# A nanobody against a PqqD family protein

The target is a PqqD family protein from Sphingomonadaceae, possibly a single domain of a longer chain. The site is a group of beta strands and their connecting loops, with a helix along one side.

Target sequence: MSELKLDSIVRRNPEMVSADMDGEMVMMSIEDSAYYGLNAVGSNLWEAMEEPVSVTALCDHVTRNFDIDLATCQSDVMELLTDLRERNLVQLAG

Starting nanobody (VHH): QVQLQESGGGLVQAGGSLRLSCAASGSLSGIKLMGWYRQAPGKEREQVAGITRGGSPLYADSVKGRFTISRDNDTVYLQMNSLKPEDTAVYYCAALEPDGSSIVLKPKYWGQGTQVTVSS

Predicted complex (target, then binder):
Amino acid sequence: MSELKLDSIVRRNPEMVSADMDGEMVMMSIEDSAYYGLNAVGSNLWEAMEEPVSVTALCDHVTRNFDIDLATCQSDVMELLTDLRERNLVQLAG
Amino acid sequence: QVQLQESGGGLVQAGGSLRLSCAASGSLSGIKLMGWYRQAPGKEREQVAGITRGGSPLYADSVKGRFTISRDNDTVYLQMNSLKPEDTAVYYCAALEPDGSSIVLKPKYWGQGTQVTVSS
């Protein structure tokens, strides 16, 4: 699996079943036999990835919606996206 | 600690309906999702439906449109309509909590299971 970079283009997996719980997303993965829950920041990212988007654009989106500095945002977003990608919730897009 | 108690299973002919109930005793503090799972003979346990604390449902594709999950406080229901022989399984209720350091919601409590048998 190739490493994520700030210029990588990502998209959420459109086959995941999801539901909103007070601004926090819950997802059902049949393949993994698992449920996943995202906090407010993660849920905001999930919604922003409905269409292909760069990691840089996601970080800019988060800093506009949450009180977080860019360097911290980039680190946290990269860590979360890596985890989501390992679970097939997020995919690299062309 | 929480105990989950399922009821409502039984034998029904194909096309019929059953309603499962899962009553929770104890505090559901920290539980984010209540779920129904099922396990057919020789198969792995699989997700059927889940419901968030706020009442938002999630369904596996195999049951969508036929099954309805709902909740009333500490009781979770699964209305099963248009039942098929392939729905035959032991149905389990589960209460799921965050895994702490990951996005995974893991089952913390399981019920004993209730048998559903759908004859053709």

All structures here come from a model, and each effect on binding is predicted by scoring those interfaces, with nothing measured. Residues are numbered sequentially along each chain, without an antibody numbering scheme.

At the start, the nanobody's CDR3 pairs with a target strand through backbone hydrogen bonds, from I103 to target G37 and from L105 to target Y35. CDR2 lies over the neighbouring strands, around target M21 and V26, and framework Q47 reaches target M28 and Y35. Each round mutates the working design, the best so far, and is compared with it.

## The two main contact loops

The first round makes T52S in CDR2, and the nanobody is predicted to bind more tightly. The threonine lay against target M21 and V26. Serine gives up V26, keeps M21 and hydrogen-bonds to target D22, as the backbone of binder G54 now does too. Binder S56 trades its bond to the target D20 backbone for contact with M21. Removing a methyl group probably lets CDR2 settle against this acidic loop. T52S enters the working design.

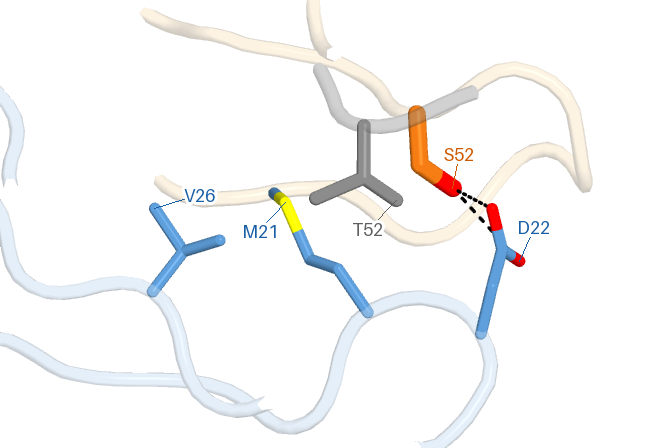
T52S beside target M21, D22 and V26, with the old side chain gray, the new one orange and target residues blue. Throughout, dashed lines are the polar contacts of just the one model drawn; some don't hold up in repeat predictions, and the text doesn't count them.

I103F, in CDR3, is inferior by the score. Isoleucine touches target Y36, L38 and R87. Phenylalanine keeps these and the backbone bond to G37, and also reaches L80, D83 and L84 on the target helix. The added contacts do not explain the loss, though the ring may be a tight fit. Isoleucine stays.

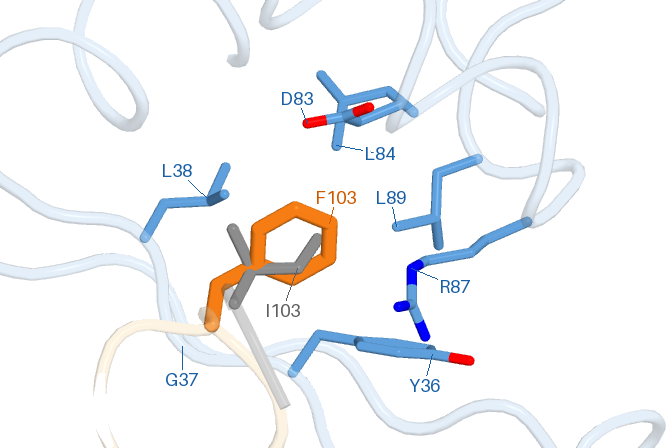
I103F with target Y36, G37, L38, D83, L84, R87 and L89.

## The CDR2 face

With L58F, binding is predicted to be weaker. The leucine covers a broad, mostly nonpolar target patch of V17, S18, A19, M21, V26, M28 and Y35. The ring picks up M27 but loses S18, A19 and M21, and binder G54 loses its bond to target D22. A flat, rigid side chain seems to fit less well than a branched aliphatic one.

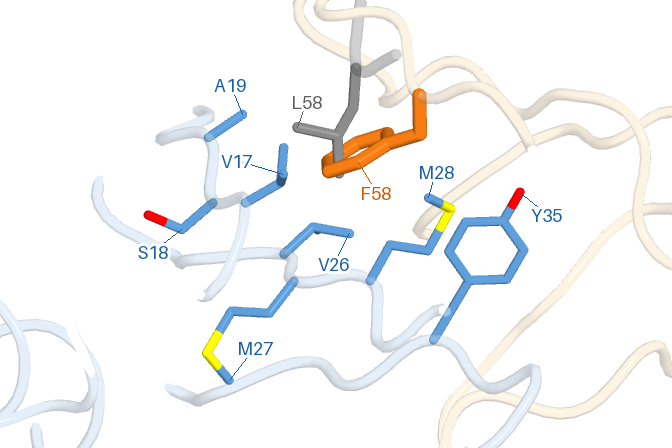
L58F over target V17, S18, A19, V26, M27, M28 and Y35.

L58Y, at the same position, is far inferior by the score. Tyrosine forms a hydrogen bond to the target V26 backbone but leaves V17, S18 and M21, while binder L105 loses V26. The new bond apparently cannot pay for the poorer coverage and the cost of taking a hydroxyl out of water. The working design keeps leucine.

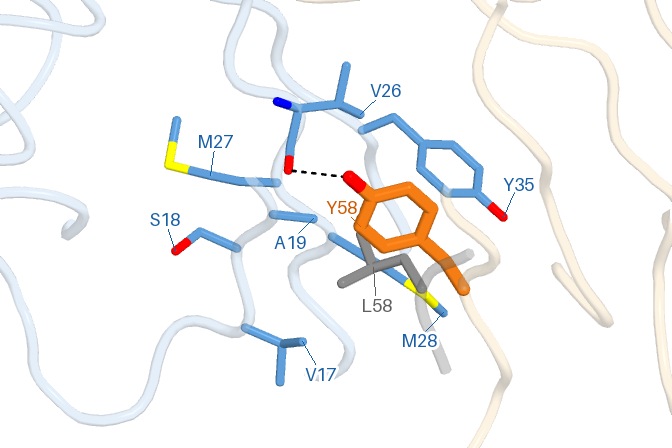
L58Y with target V17, S18, A19, V26, M27, M28 and Y35.

R53Y leaves predicted binding about the same. Both arginine and tyrosine only graze target D22, so the positive charge seems to contribute little despite the nearby acid. The mutation is not kept.

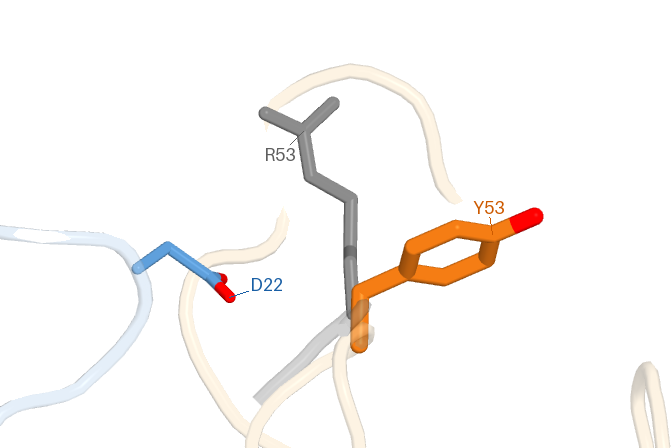
R53Y near target D22.

## Around target Y35 and Y36

The next round tries I103Q, which is predicted to bind much more weakly. Glutamine keeps the backbone pairing and adds a hydrogen bond to target Y36, but it no longer touches L38 or R87. Nearby, binder L105 loses target V26, Y36 and G37. An amide is probably a poor replacement for the hydrocarbon that sits between strand and helix, and it is dropped.

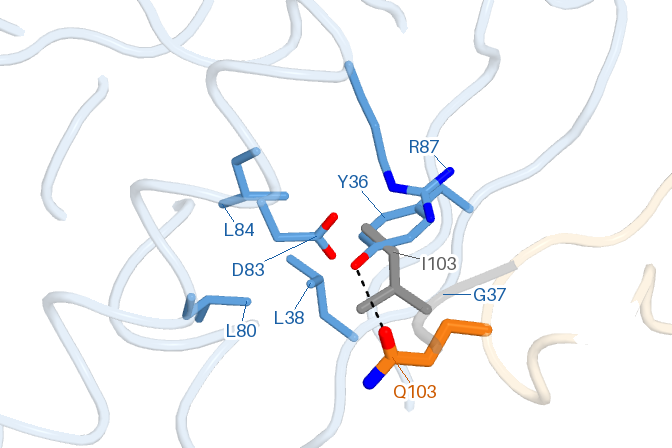
I103Q with target Y36, G37, L38, L80, D83, L84 and R87.

L33A/G50S, in CDR1 and CDR2, scores as far inferior. Binder L33 touched target M21 and Y35, whereas alanine reaches only Y35. Serine 50 sits more closely against Y35 than glycine did and bonds to it through its backbone. However, binder Q47 loses target S33 and A34, and G54 loses its bond to D22. Either the lost bulk or the added side chain could be responsible, and neither mutation is retained.

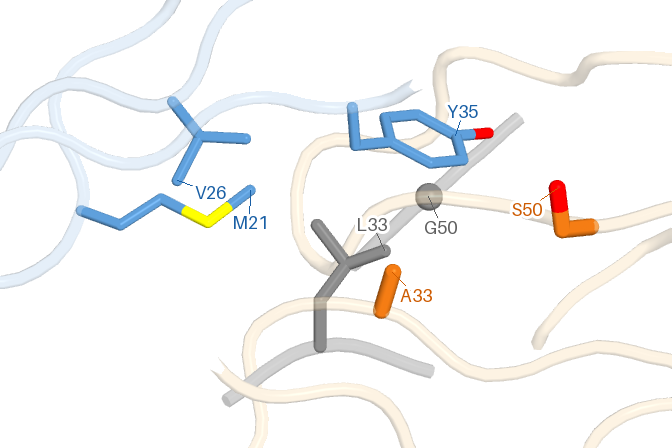
L33A/G50S beside target M21, V26 and Y35.

The CDR3 pair I103F/L105W is predicted to bind more weakly. Both backbone pairings survive, and phenylalanine adds target D83 to the isoleucine's contacts. Tryptophan keeps the leucine's hold on target V26, Y35 and G37 but loses Y36, and a salt bridge between binder K32 and target E24 disappears. I103F alone was already unfavorable, so the tryptophan's share is unclear, but it does not rescue the design.

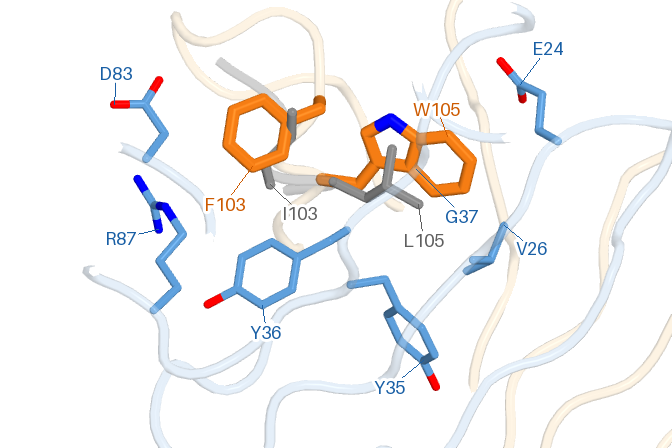
I103F/L105W with target E24, V26, Y35, Y36, G37, D83 and R87.

## The flanks of CDR2 and CDR3

Y59P is far inferior by the score. The binder's tyrosine only brushes target V17 and M28, and proline brushes M28 alone. More changes elsewhere: binder L33 and S56 shift off target M21, and G54 loses its bond to D22. Proline lacks a backbone NH and restricts the chain's geometry, so it may distort the strand that supports CDR2. Tyrosine remains.

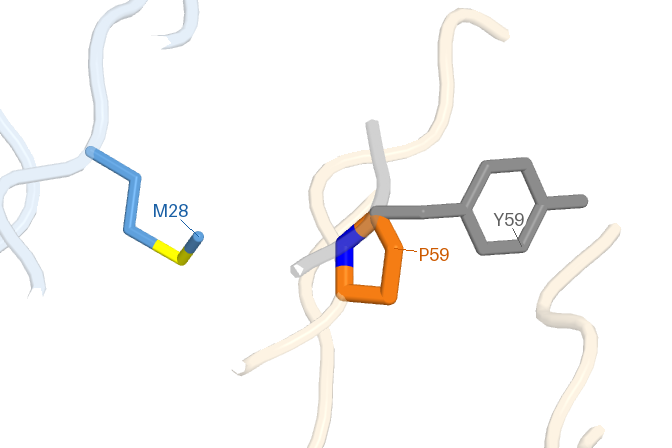
Y59P near target M28.

G54K brings no real change in predicted binding. Glycine's backbone hydrogen bond to target D22 gives way to contact between the lysine and that residue, with no salt bridge. The exchange appears roughly even, and glycine stays.

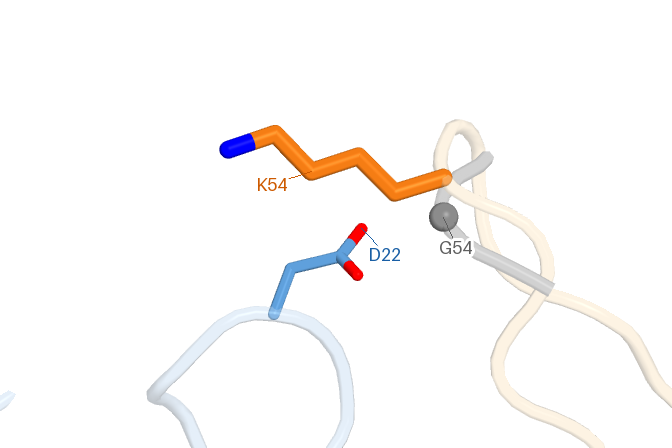
G54K beside target D22.

L58I/P98W is predicted to bind more tightly. Isoleucine 58 covers the leucine's patch except for target Y35. In CDR3, proline had no stable contact, while tryptophan reaches target E24, G37, L38 and N39. Binder K32 gains a bond to the target M21 backbone, although I103 loses target L38 and L105 loses V26 and G37. The new surface under the tryptophan is a plausible source of the gain, but neither mutation is tested alone. Both join the working design.

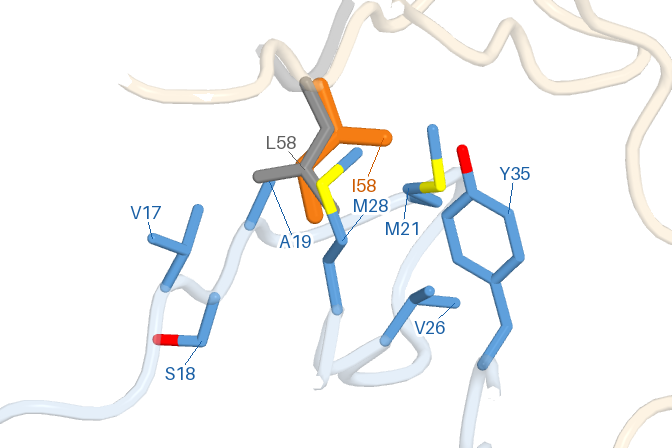
L58I over target V17, S18, A19, M21, V26, M28 and Y35.

## The CDR3 strand pairing

With I103T, the design is inferior by the score. Threonine is branched like isoleucine and preserves the backbone bond to target G37, but its shorter, more polar side chain loses Y36 and R87. Binder K32 also loses its bond to target M21. Backbone pairing alone seems insufficient here, and isoleucine is kept.

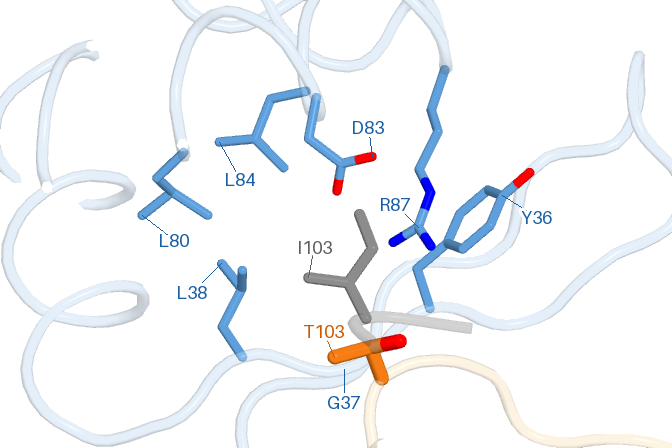
I103T with target Y36, G37, L38, L80, D83, L84 and R87.

S52H/I103A is predicted to bind far more weakly. The model cannot place this nanobody reliably, so there are no new contacts to read. The pair replaces the small serine beside target M21 and D22 with a ring, and removes most of the side chain that met target Y36 and R87. Either could be damaging, and both are discarded.

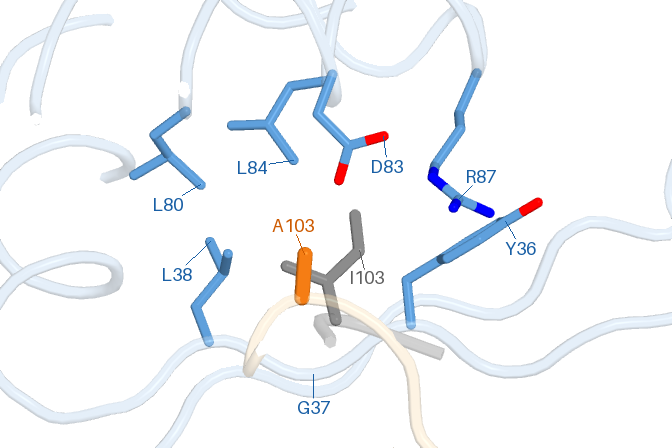
I103A with target Y36, G37, L38, L80, D83, L84 and R87.

L105I comes out superior by the score. In the working design, the leucine touches only target Y35 and Y36. Isoleucine keeps both, along with the backbone bond to Y35, and recovers V26 and G37, though binder L33 loses target M21. Branching at the beta carbon favors an extended backbone, which may suit this paired strand while filling the space better. L105I is carried forward.

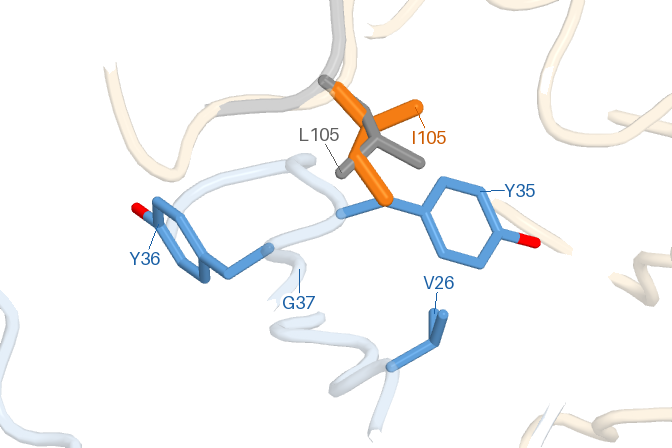
L105I against target V26, Y35, Y36 and G37.

## The acidic loop and the rim

For G54R/I58Y, predicted binding is much weaker. Arginine makes a salt bridge with target D22, but the hydrogen bonds to D22 from the position 54 backbone and binder S52 are lost. Tyrosine 58 gains target Y35 while giving up V17, S18 and M21. The earlier L58Y result makes tyrosine the likelier cause, although the arginine's effect is not isolated. Neither is kept.

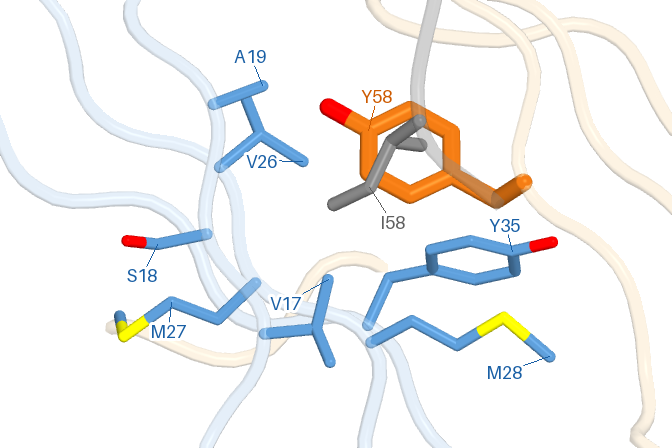
I58Y over target V17, S18, A19, V26, M27, M28 and Y35.

S56D is about level with the working design by the score. Aspartate keeps the serine's contact with target M21 and adds a bond to the D22 backbone, while the backbone of binder R53 also bonds to D22. It brings a negative charge close to target D20 and D22, however, and repulsion may cancel those gains. Serine stays.

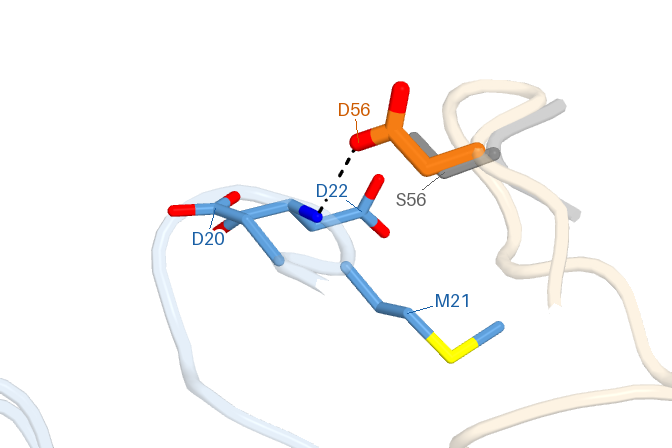
S56D beside target D20, M21 and D22.

G30S, in CDR1, leaves predicted binding essentially unchanged. Neither glycine nor serine makes a lasting contact with the target. Binder K32 loses its bond to the target M21 backbone, at no evident cost, and the mutation is not adopted.

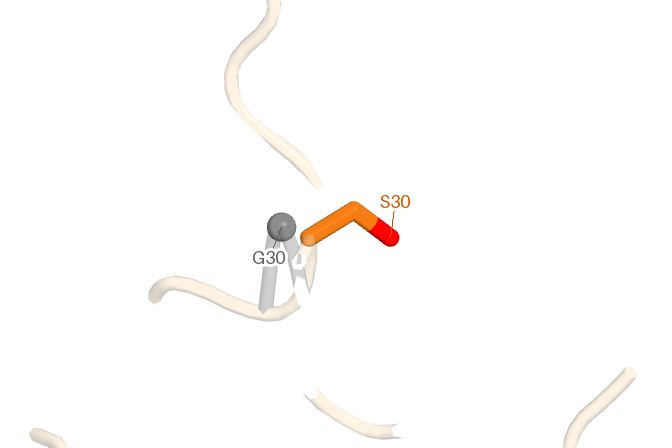
G30S, with no target residue close enough to be drawn.

## The resulting interface

The best design carries T52S/L58I/P98W/L105I. It is predicted to bind much more tightly than the starting nanobody, and its interface is modelled with confidence.

Final sequence: QVQLQESGGGLVQAGGSLRLSCAASGSLSGIKLMGWYRQAPGKEREQVAGISRGGSPIYADSVKGRFTISRDNDTVYLQMNSLKPEDTAVYYCAALEWDGSSIVIKPKYWGQGTQVTVSS

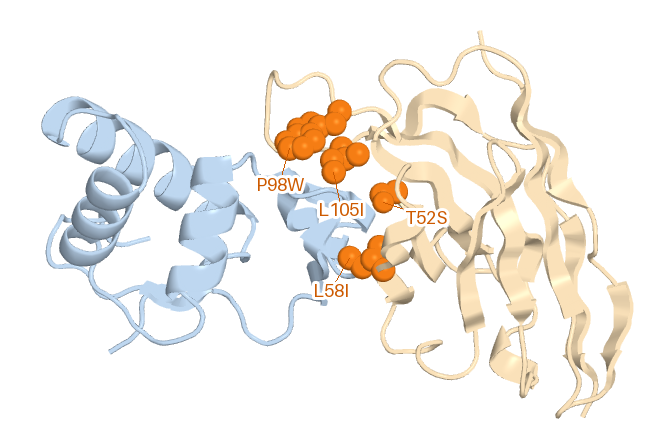
The final complex, with the target pale blue, the binder pale orange and the side chains that differ from the start as orange spheres.

## What this target wants

The predictions favor a CDR3 whose backbone pairs with target Y35 and G37, with isoleucine at binder positions 103 and 105 and V104 against target Y36. Position 103 seems to need a medium-sized nonpolar side chain, since phenylalanine, glutamine and threonine all fare worse. Tryptophan at 98 extends the interface over target E24, G37 and L38, though its benefit is seen only together with L58I.

In CDR2, they favor leucine or isoleucine at 58 over the target patch from V17 to M28, and a small serine at 52 that can hydrogen-bond to target D22. Binder L33, Q47 and L96 surround target Y35, and K32 forms a salt bridge with target E24. Binder positions 30, 53, 54 and 56 tolerate the single mutations tried, but adding charge near target D22 brings no predicted gain.

The changes to avoid are aromatic rings at 58 and 103, polar side chains at 103, proline at 59, and the pairs L33A/G50S and S52H/I103A. Across these models, an extra hydrogen bond or salt bridge does not make up for a poorer fit on the target's nonpolar surface.